# Reading a nanobody interface, substitution by substitution

The target is a post-transcriptional regulator from Bacillales: MEMNDISRQIEELCNSKAEEFALMGYEHITGKSIWECVSENYNENELPPLHQIVNDILTLKVTTYMNWMMVKVYKSTI

The starting nanobody: QVQLQESGGGLVQAGGSLRLSCAASGSISRIFLSGWYRQAPGKEREFVATIESRDITNYADSVKGRFTISRDNAKNTVYLQMNSLKPEDTAVYYCAVLLYNRGGSPVFEAYWGQGTQVTVSS

Predicted complex (target, then binder):
Amino acid sequence: MEMNDISRQIEELCNSKAEEFALMGYEHITGKSIWECVSENYNENELPPLHQIVNDILTLKVTTYMNWMMVKVYKSTI
Amino acid sequence: QVQLQESGGGLVQAGGSLRLSCAASGSISRIFLSGWYRQAPGKEREFVATIESRDITNYADSVKGRFTISRDNAKNTVYLQMNSLKPEDTAVYYCAVLLYNRGGSPVFEAYWGQGTQVTVSS
């Protein structure tokens, strides 16, 4: 486990999830927005273990992401 | 910013033990993962051990059963207990942490100590 690679691995997983959603027809999704969605409810002072973070990214459903994005867009327009 | 202060290195005979300490200060509340890495002369820095949330630990195969990583949250200090030391464990040992960079890029930032020399004589 390389210390310098952990952040890159998480970012690559998020990018891969965004590509998965794009293949399903959900365009303009970035790995950064996947991370924002997955990490929204994490405690920044006590993140879950790495294996749980990886699982949370891998199991993110497109409907969960889209609902999150719709709420985020609504808040930014008011 | 995090500052890491390592201690406990030195010269020891094969079969002996050392305990390394890494005291963290600064913006320590966002430390996600702490660990030990080592670099022998002429070689690349290599993973030794890590400890993360809920004290989940991971070890390089070459040190399993001989080294133990632990943490004292009250002292913001991470330890590496090294037993049954071998000459091939000779290296500079570095403490490192990953800080969660909320809302930033990269997601985590690595901070490294200055290193402490461990020399195991035959």

The largely helical site includes hydrophobic target residues such as Met3, Ile6, Trp35 and Leu47, alongside polar ones such as Ser7 and Glu44. Numbering runs sequentially along each chain and follows no antibody scheme.

Structures and outcomes alike come from computer modelling and scoring, unconfirmed by experiment. Each candidate makes substitutions in the baseline, the best nanobody so far, and is discarded unless it becomes the new baseline.

## Candidate 1

What does Leu98→Tyr + Arg102→His do?

Prediction: Binding is far weaker. In baseline CDR3, Leu98 rests against target Met3 and Ile6, and Arg102 forms a salt bridge with target Glu44. The candidate cannot be placed reliably; added bulk or lost charge could be responsible.

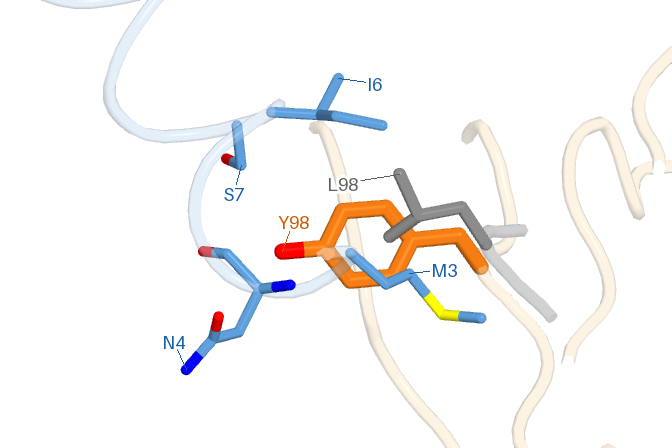
Leu98→Tyr near target Met3, Asn4, Ile6 and Ser7, with the old side chain gray, the new orange and target residues blue. Here and below, any dashes link polar atoms that lie close in one sampled model; the text goes by what most predictions agree on, which may be fewer bonds.

## Candidate 2

How does Ala96→Phe + Gly103→Glu + Phe108→His fare?

Prediction: It is far inferior by the score, with no dependable pose. These CDR3 substitutions enlarge a small residue beside target Met3, add charge near target Lys32, and put a polar ring where Phe108 meets target Ile6, Ile10 and Leu47. Their effects cannot be separated.

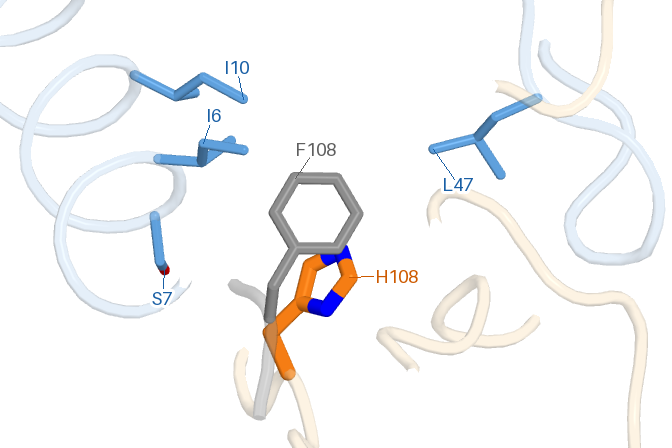
Phe108→His, overlaid on the earlier pose, with target Ile6, Ser7, Ile10 and Leu47.

## Candidate 3

What follows from Ser53→Ala + Leu98→Phe + Val107→Ile?

Prediction: Binding diminishes sharply, and the pose is uncertain. Alanine lacks the hydroxyl of CDR2 Ser53, which hydrogen-bonds to the target's Leu47 backbone. The other substitutions add bulk beside target Met3 and Trp35, possibly crowding them.

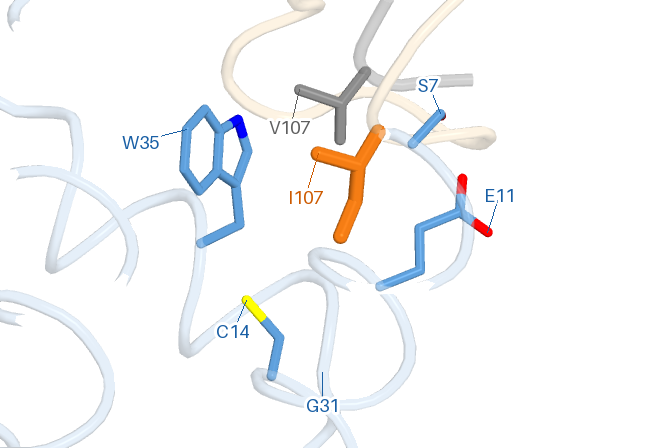
Val107→Ile with target Ser7, Glu11 and Trp35.

## Candidate 4

What does Arg54→Ala + Tyr100→Leu + Ser105→Pro do?

Prediction: It binds far more tightly and becomes the baseline. Ala54 still touches target Pro49, while Leu100 keeps target Trp35 but gives up Glu44 and Leu47. Pro105 meets target Glu11 and Lys32, where serine had no lasting contact, and the binder's Asn101 backbone now bonds to target Trp35. Proline may steady CDR3, though no single substitution can claim the gain.

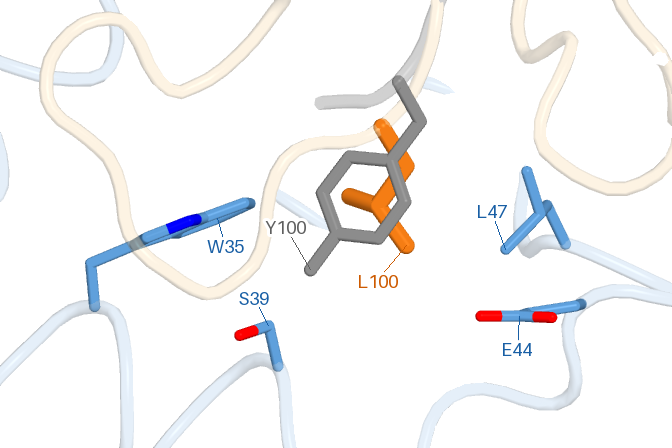
Tyr100→Leu with target Trp35, Ser39, Glu44 and Leu47.

## Candidate 5

How does Gly103→Arg + Val107→Pro compare?

Prediction: The pair boosts binding and becomes the baseline. Arg103 keeps the backbone bond to target Lys32 and adds a salt bridge to target Glu36. Pro107, lacking a backbone NH, loses valine's bonds to target Ser7 and Glu11 but still lies against Ile10, Glu11 and Trp35. Charge pairing or loop stiffness may outweigh that loss.

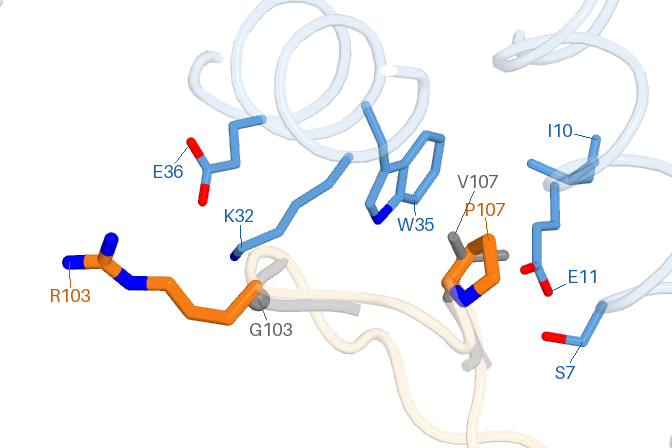
Val107→Pro and Gly103→Arg with target Ile10, Glu11, Lys32, Trp35 and Glu36.

## Candidate 6

What comes of Ser53→Thr + Ala96→Ser?

Prediction: Binding is about the same, so the baseline stays. Thr53 retains a hydroxyl and the bond to the target's Leu47 backbone, while Ser96 touches target Met3 as alanine does.

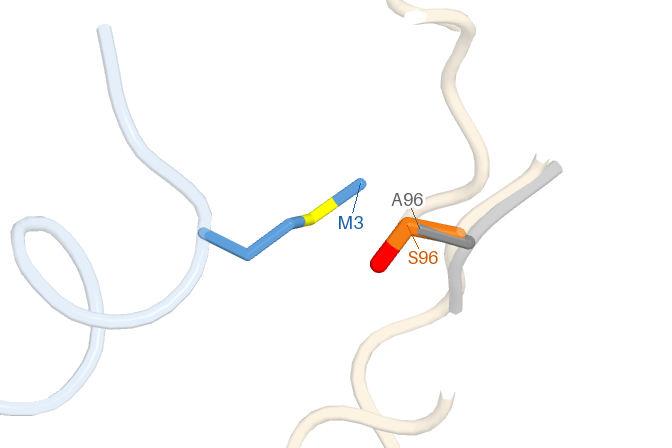
Ala96→Ser beside target Met3.

## Candidate 7

How does Leu98→Gly + Asn101→Tyr fare?

Prediction: It binds far more weakly, without a settled pose. Glycine removes the side chain covering target Met3 and Ile6, plausibly leaving a gap. Tyrosine may also disturb the loop where Asn101's backbone bonds to target Trp35.

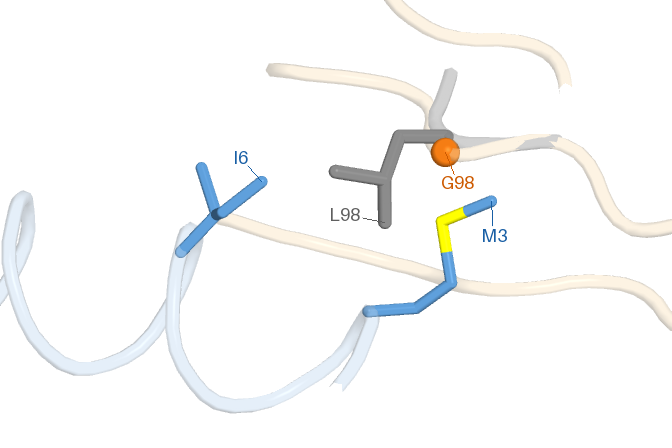
Leu98→Gly, overlaid on the earlier pose, with target Met3 and Ile6.

## Candidate 8

What does Ser53→Thr + Asn101→Phe do?

Prediction: The score rates it far inferior, and no reliable complex emerges. Thr53 is tolerated in candidate 6, so suspicion falls on Phe101. Asn101 bonds to target Trp35 through its backbone, so contacts alone do not explain the loss; loop shape might.

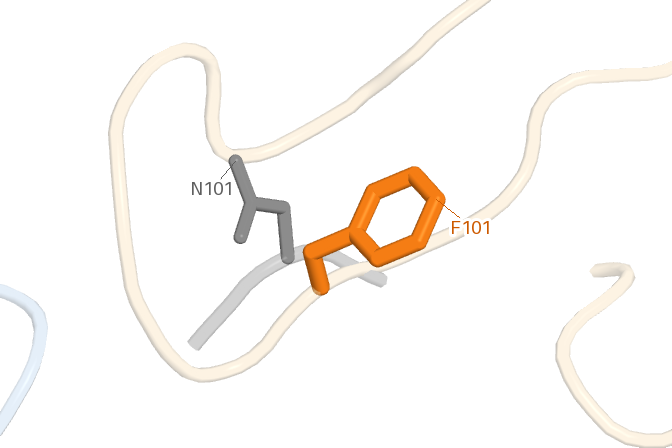
Asn101→Phe, with no target residue near enough to draw.

## Candidate 9

What follows from Phe32→Tyr + Gly104→Leu?

Prediction: Binding drops steeply and placement is uncertain. CDR1 Phe32 sits among target Leu47, Pro49, Leu50 and Ile53, a greasy setting that may not suit a hydroxyl. Gly104 bonds through its backbone to target Lys32 and may need a geometry that leucine resists.

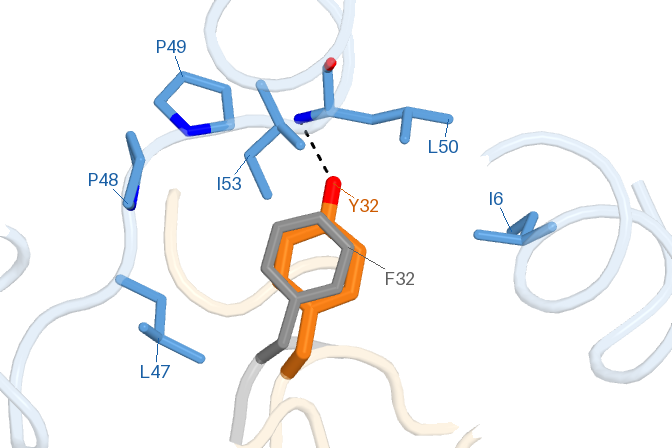
Phe32→Tyr with target Leu47, Pro49, Leu50 and Ile53.

## Candidate 10

How does Ala96→Lys + Gly104→Ile + Pro107→Phe compare?

Prediction: It is far inferior by the score. Lys96 adds a hydrogen bond to target Asn4, and Phe107 one to target Ser7. However, Ile104 loses the bond to target Lys32, and the binder's Pro105 leaves target Glu11 and Lys32. The new bonds apparently cannot offset a displaced loop tip.

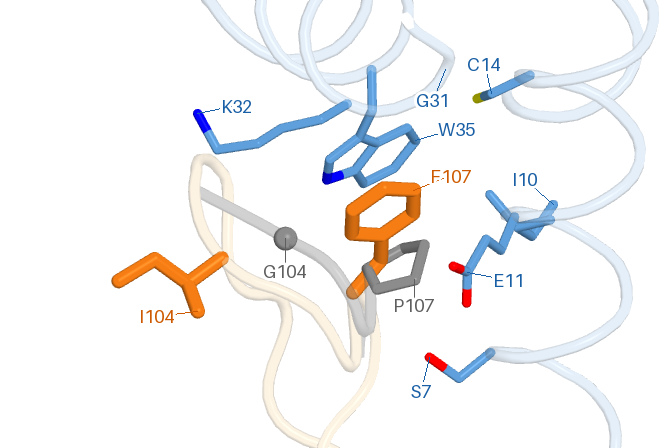
Pro107→Phe and Gly104→Ile with target Ser7, Ile10, Glu11, Lys32 and Trp35.

## Candidate 11

What does Arg30→Leu + Ala110→Ser do?

Prediction: Binding tightens, giving a new baseline. In CDR1, Leu30 lies against target Glu44 as arginine did, and neighbouring Ser29 gains contact with target Glu44 and a backbone bond to Asn45. In CDR3, where alanine only grazes the target, Ser110 hydrogen-bonds to its Asn4. Either region could supply the gain.

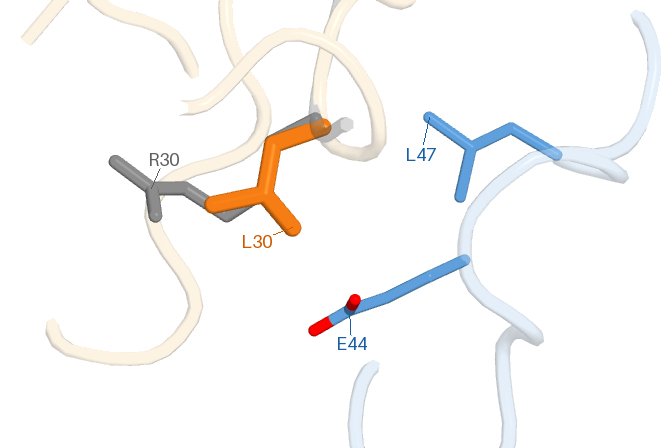
Arg30→Leu with target Glu44 and Leu47.

## Candidate 12

What comes of Leu30→Ile + Phe32→Leu?

Prediction: The pair binds more weakly. Ile30 gains target Leu47, but Leu32 keeps only that residue, losing the ring's reach to target Leu50 and Ile53. The binder's Ser29 also releases target Glu44 and Asn45, suggesting a looser CDR1.

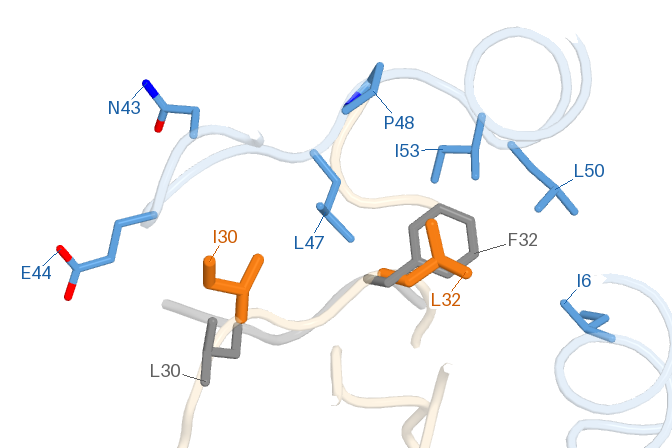
Phe32→Leu and Leu30→Ile with target Glu44, Leu47, Leu50 and Ile53.

## Candidate 13

How does Ala54→Asp + Phe108→Ile fare?

Prediction: Binding is greatly diminished. Asp54 still touches target Pro49 but brings negative charge toward an acidic protein. Ile108 keeps its backbone bond to target Ser7 while trading target Trp35 for Ile10. Lost aromatic packing may matter, as may Ser29 again releasing the target.

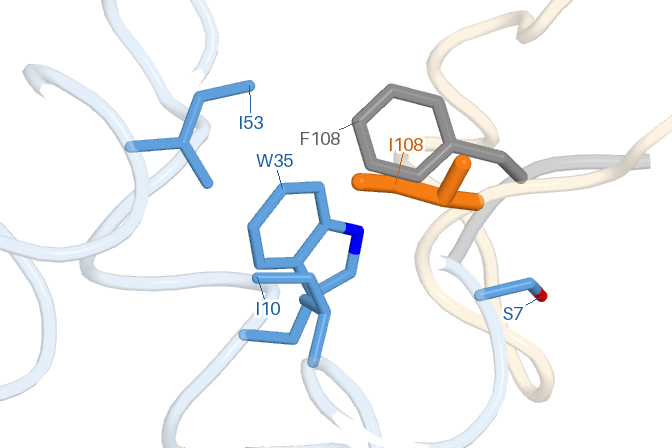
Phe108→Ile with target Ser7, Ile10, Trp35 and Ile53.

## Candidate 14

What follows from Phe32→Val + Pro105→Ser?

Prediction: The candidate binds far more weakly. Val32 loses target Leu50 and Ile53, Ser105 loses target Glu11, and the binder's Arg103 drops its backbone bond to target Lys32. Both loops seem less well seated.

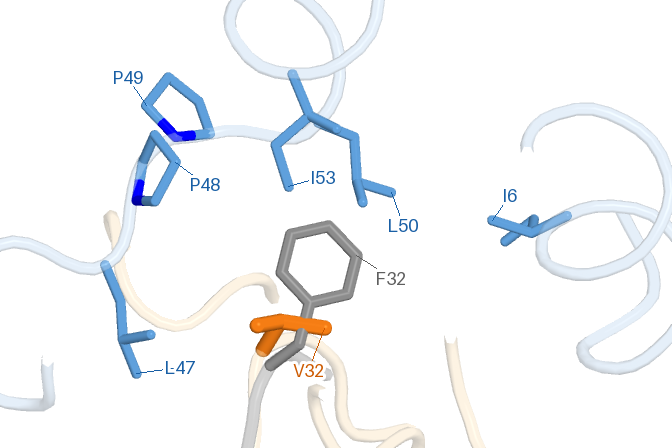
Phe32→Val with target Leu47, Leu50 and Ile53.

## Candidate 15

What does Phe108→Tyr + Ser110→Phe do?

Prediction: It scores as far inferior, with no trustworthy pose. Tyrosine adds a hydroxyl to the ring lying against target Ser7 and Trp35. Phenylalanine cannot make Ser110's side-chain bond to target Asn4 and may crowd it.

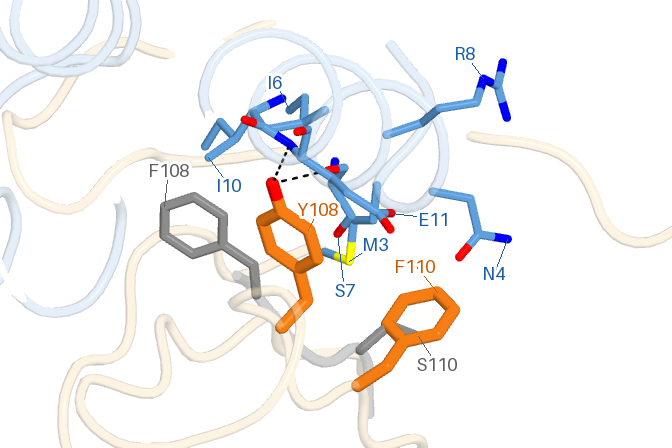
Phe108→Tyr and Ser110→Phe with target Met3, Asn4, Ser7 and Ile10.

## Candidate 16

How does Ser29→Gln + Thr50→Ile + Ala54→Tyr compare?

Prediction: Binding is essentially unchanged, and the baseline stays. Gln29 loses the hydrogen bond to target Glu44 but keeps the backbone bond to Asn45. In CDR2, Ile50 gains target Met1 and Tyr54 still touches target Pro49. Gains and losses may cancel.

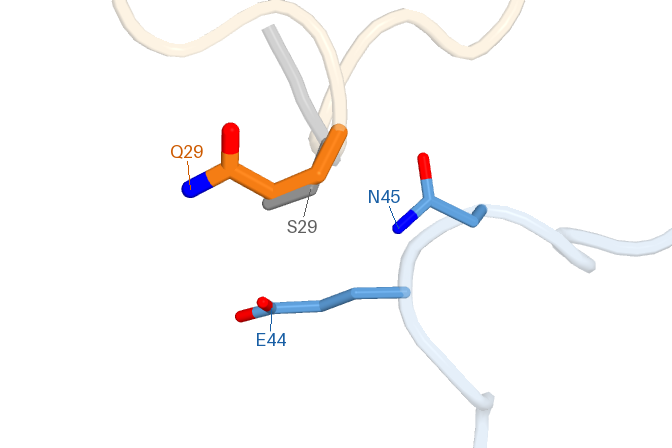
Ser29→Gln with target Glu44 and Asn45.

## The final design

The best design is candidate 11, which also carries the substitutions of candidates 4 and 5: QVQLQESGGGLVQAGGSLRLSCAASGSISLIFLSGWYRQAPGKEREFVATIESADITNYADSVKGRFTISRDNAKNTVYLQMNSLKPEDTAVYYCAVLLLNRRGPPPFESYWGQGTQVTVSS

Its modelled interface is confident, and it is predicted to bind far more tightly than the starting nanobody.

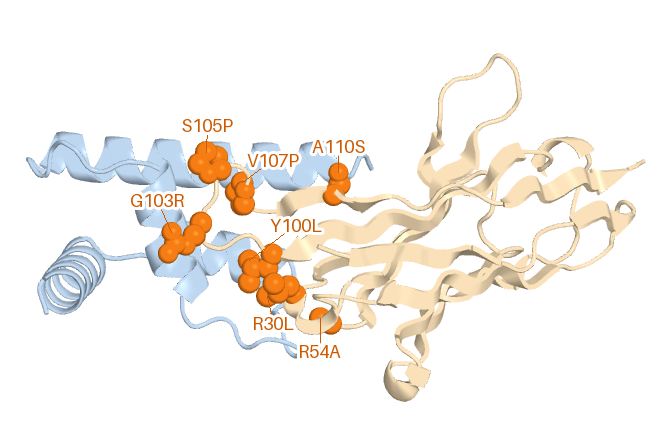
The final complex, with the target pale blue, the binder pale orange and side chains differing from the start as orange spheres.

## What this target wants

Because substitutions come in groups, preferences at single positions are inferences. The predictions favor hydrophobic side chains of matched size: binder Phe32 against target Leu47, Leu50 and Ile53, Leu98 against target Met3 and Ile6, and Leu100 and Phe108 against target Trp35.

They also favor a CDR3 with Asn101, Arg103 and Gly104 making backbone bonds to target Trp35 and Lys32, followed by prolines at 105 and 107. Small hydroxyl-bearing residues suit binder position 53, by the target's Leu47 backbone, and 110, by its Asn4. Leucine suits binder position 30, while 54 accepts alanine or tyrosine.

The predictions argue against replacing binder Phe32, Leu98 or Phe108, even with close relatives, and against aromatics at 101 or bulk at 96 and 104.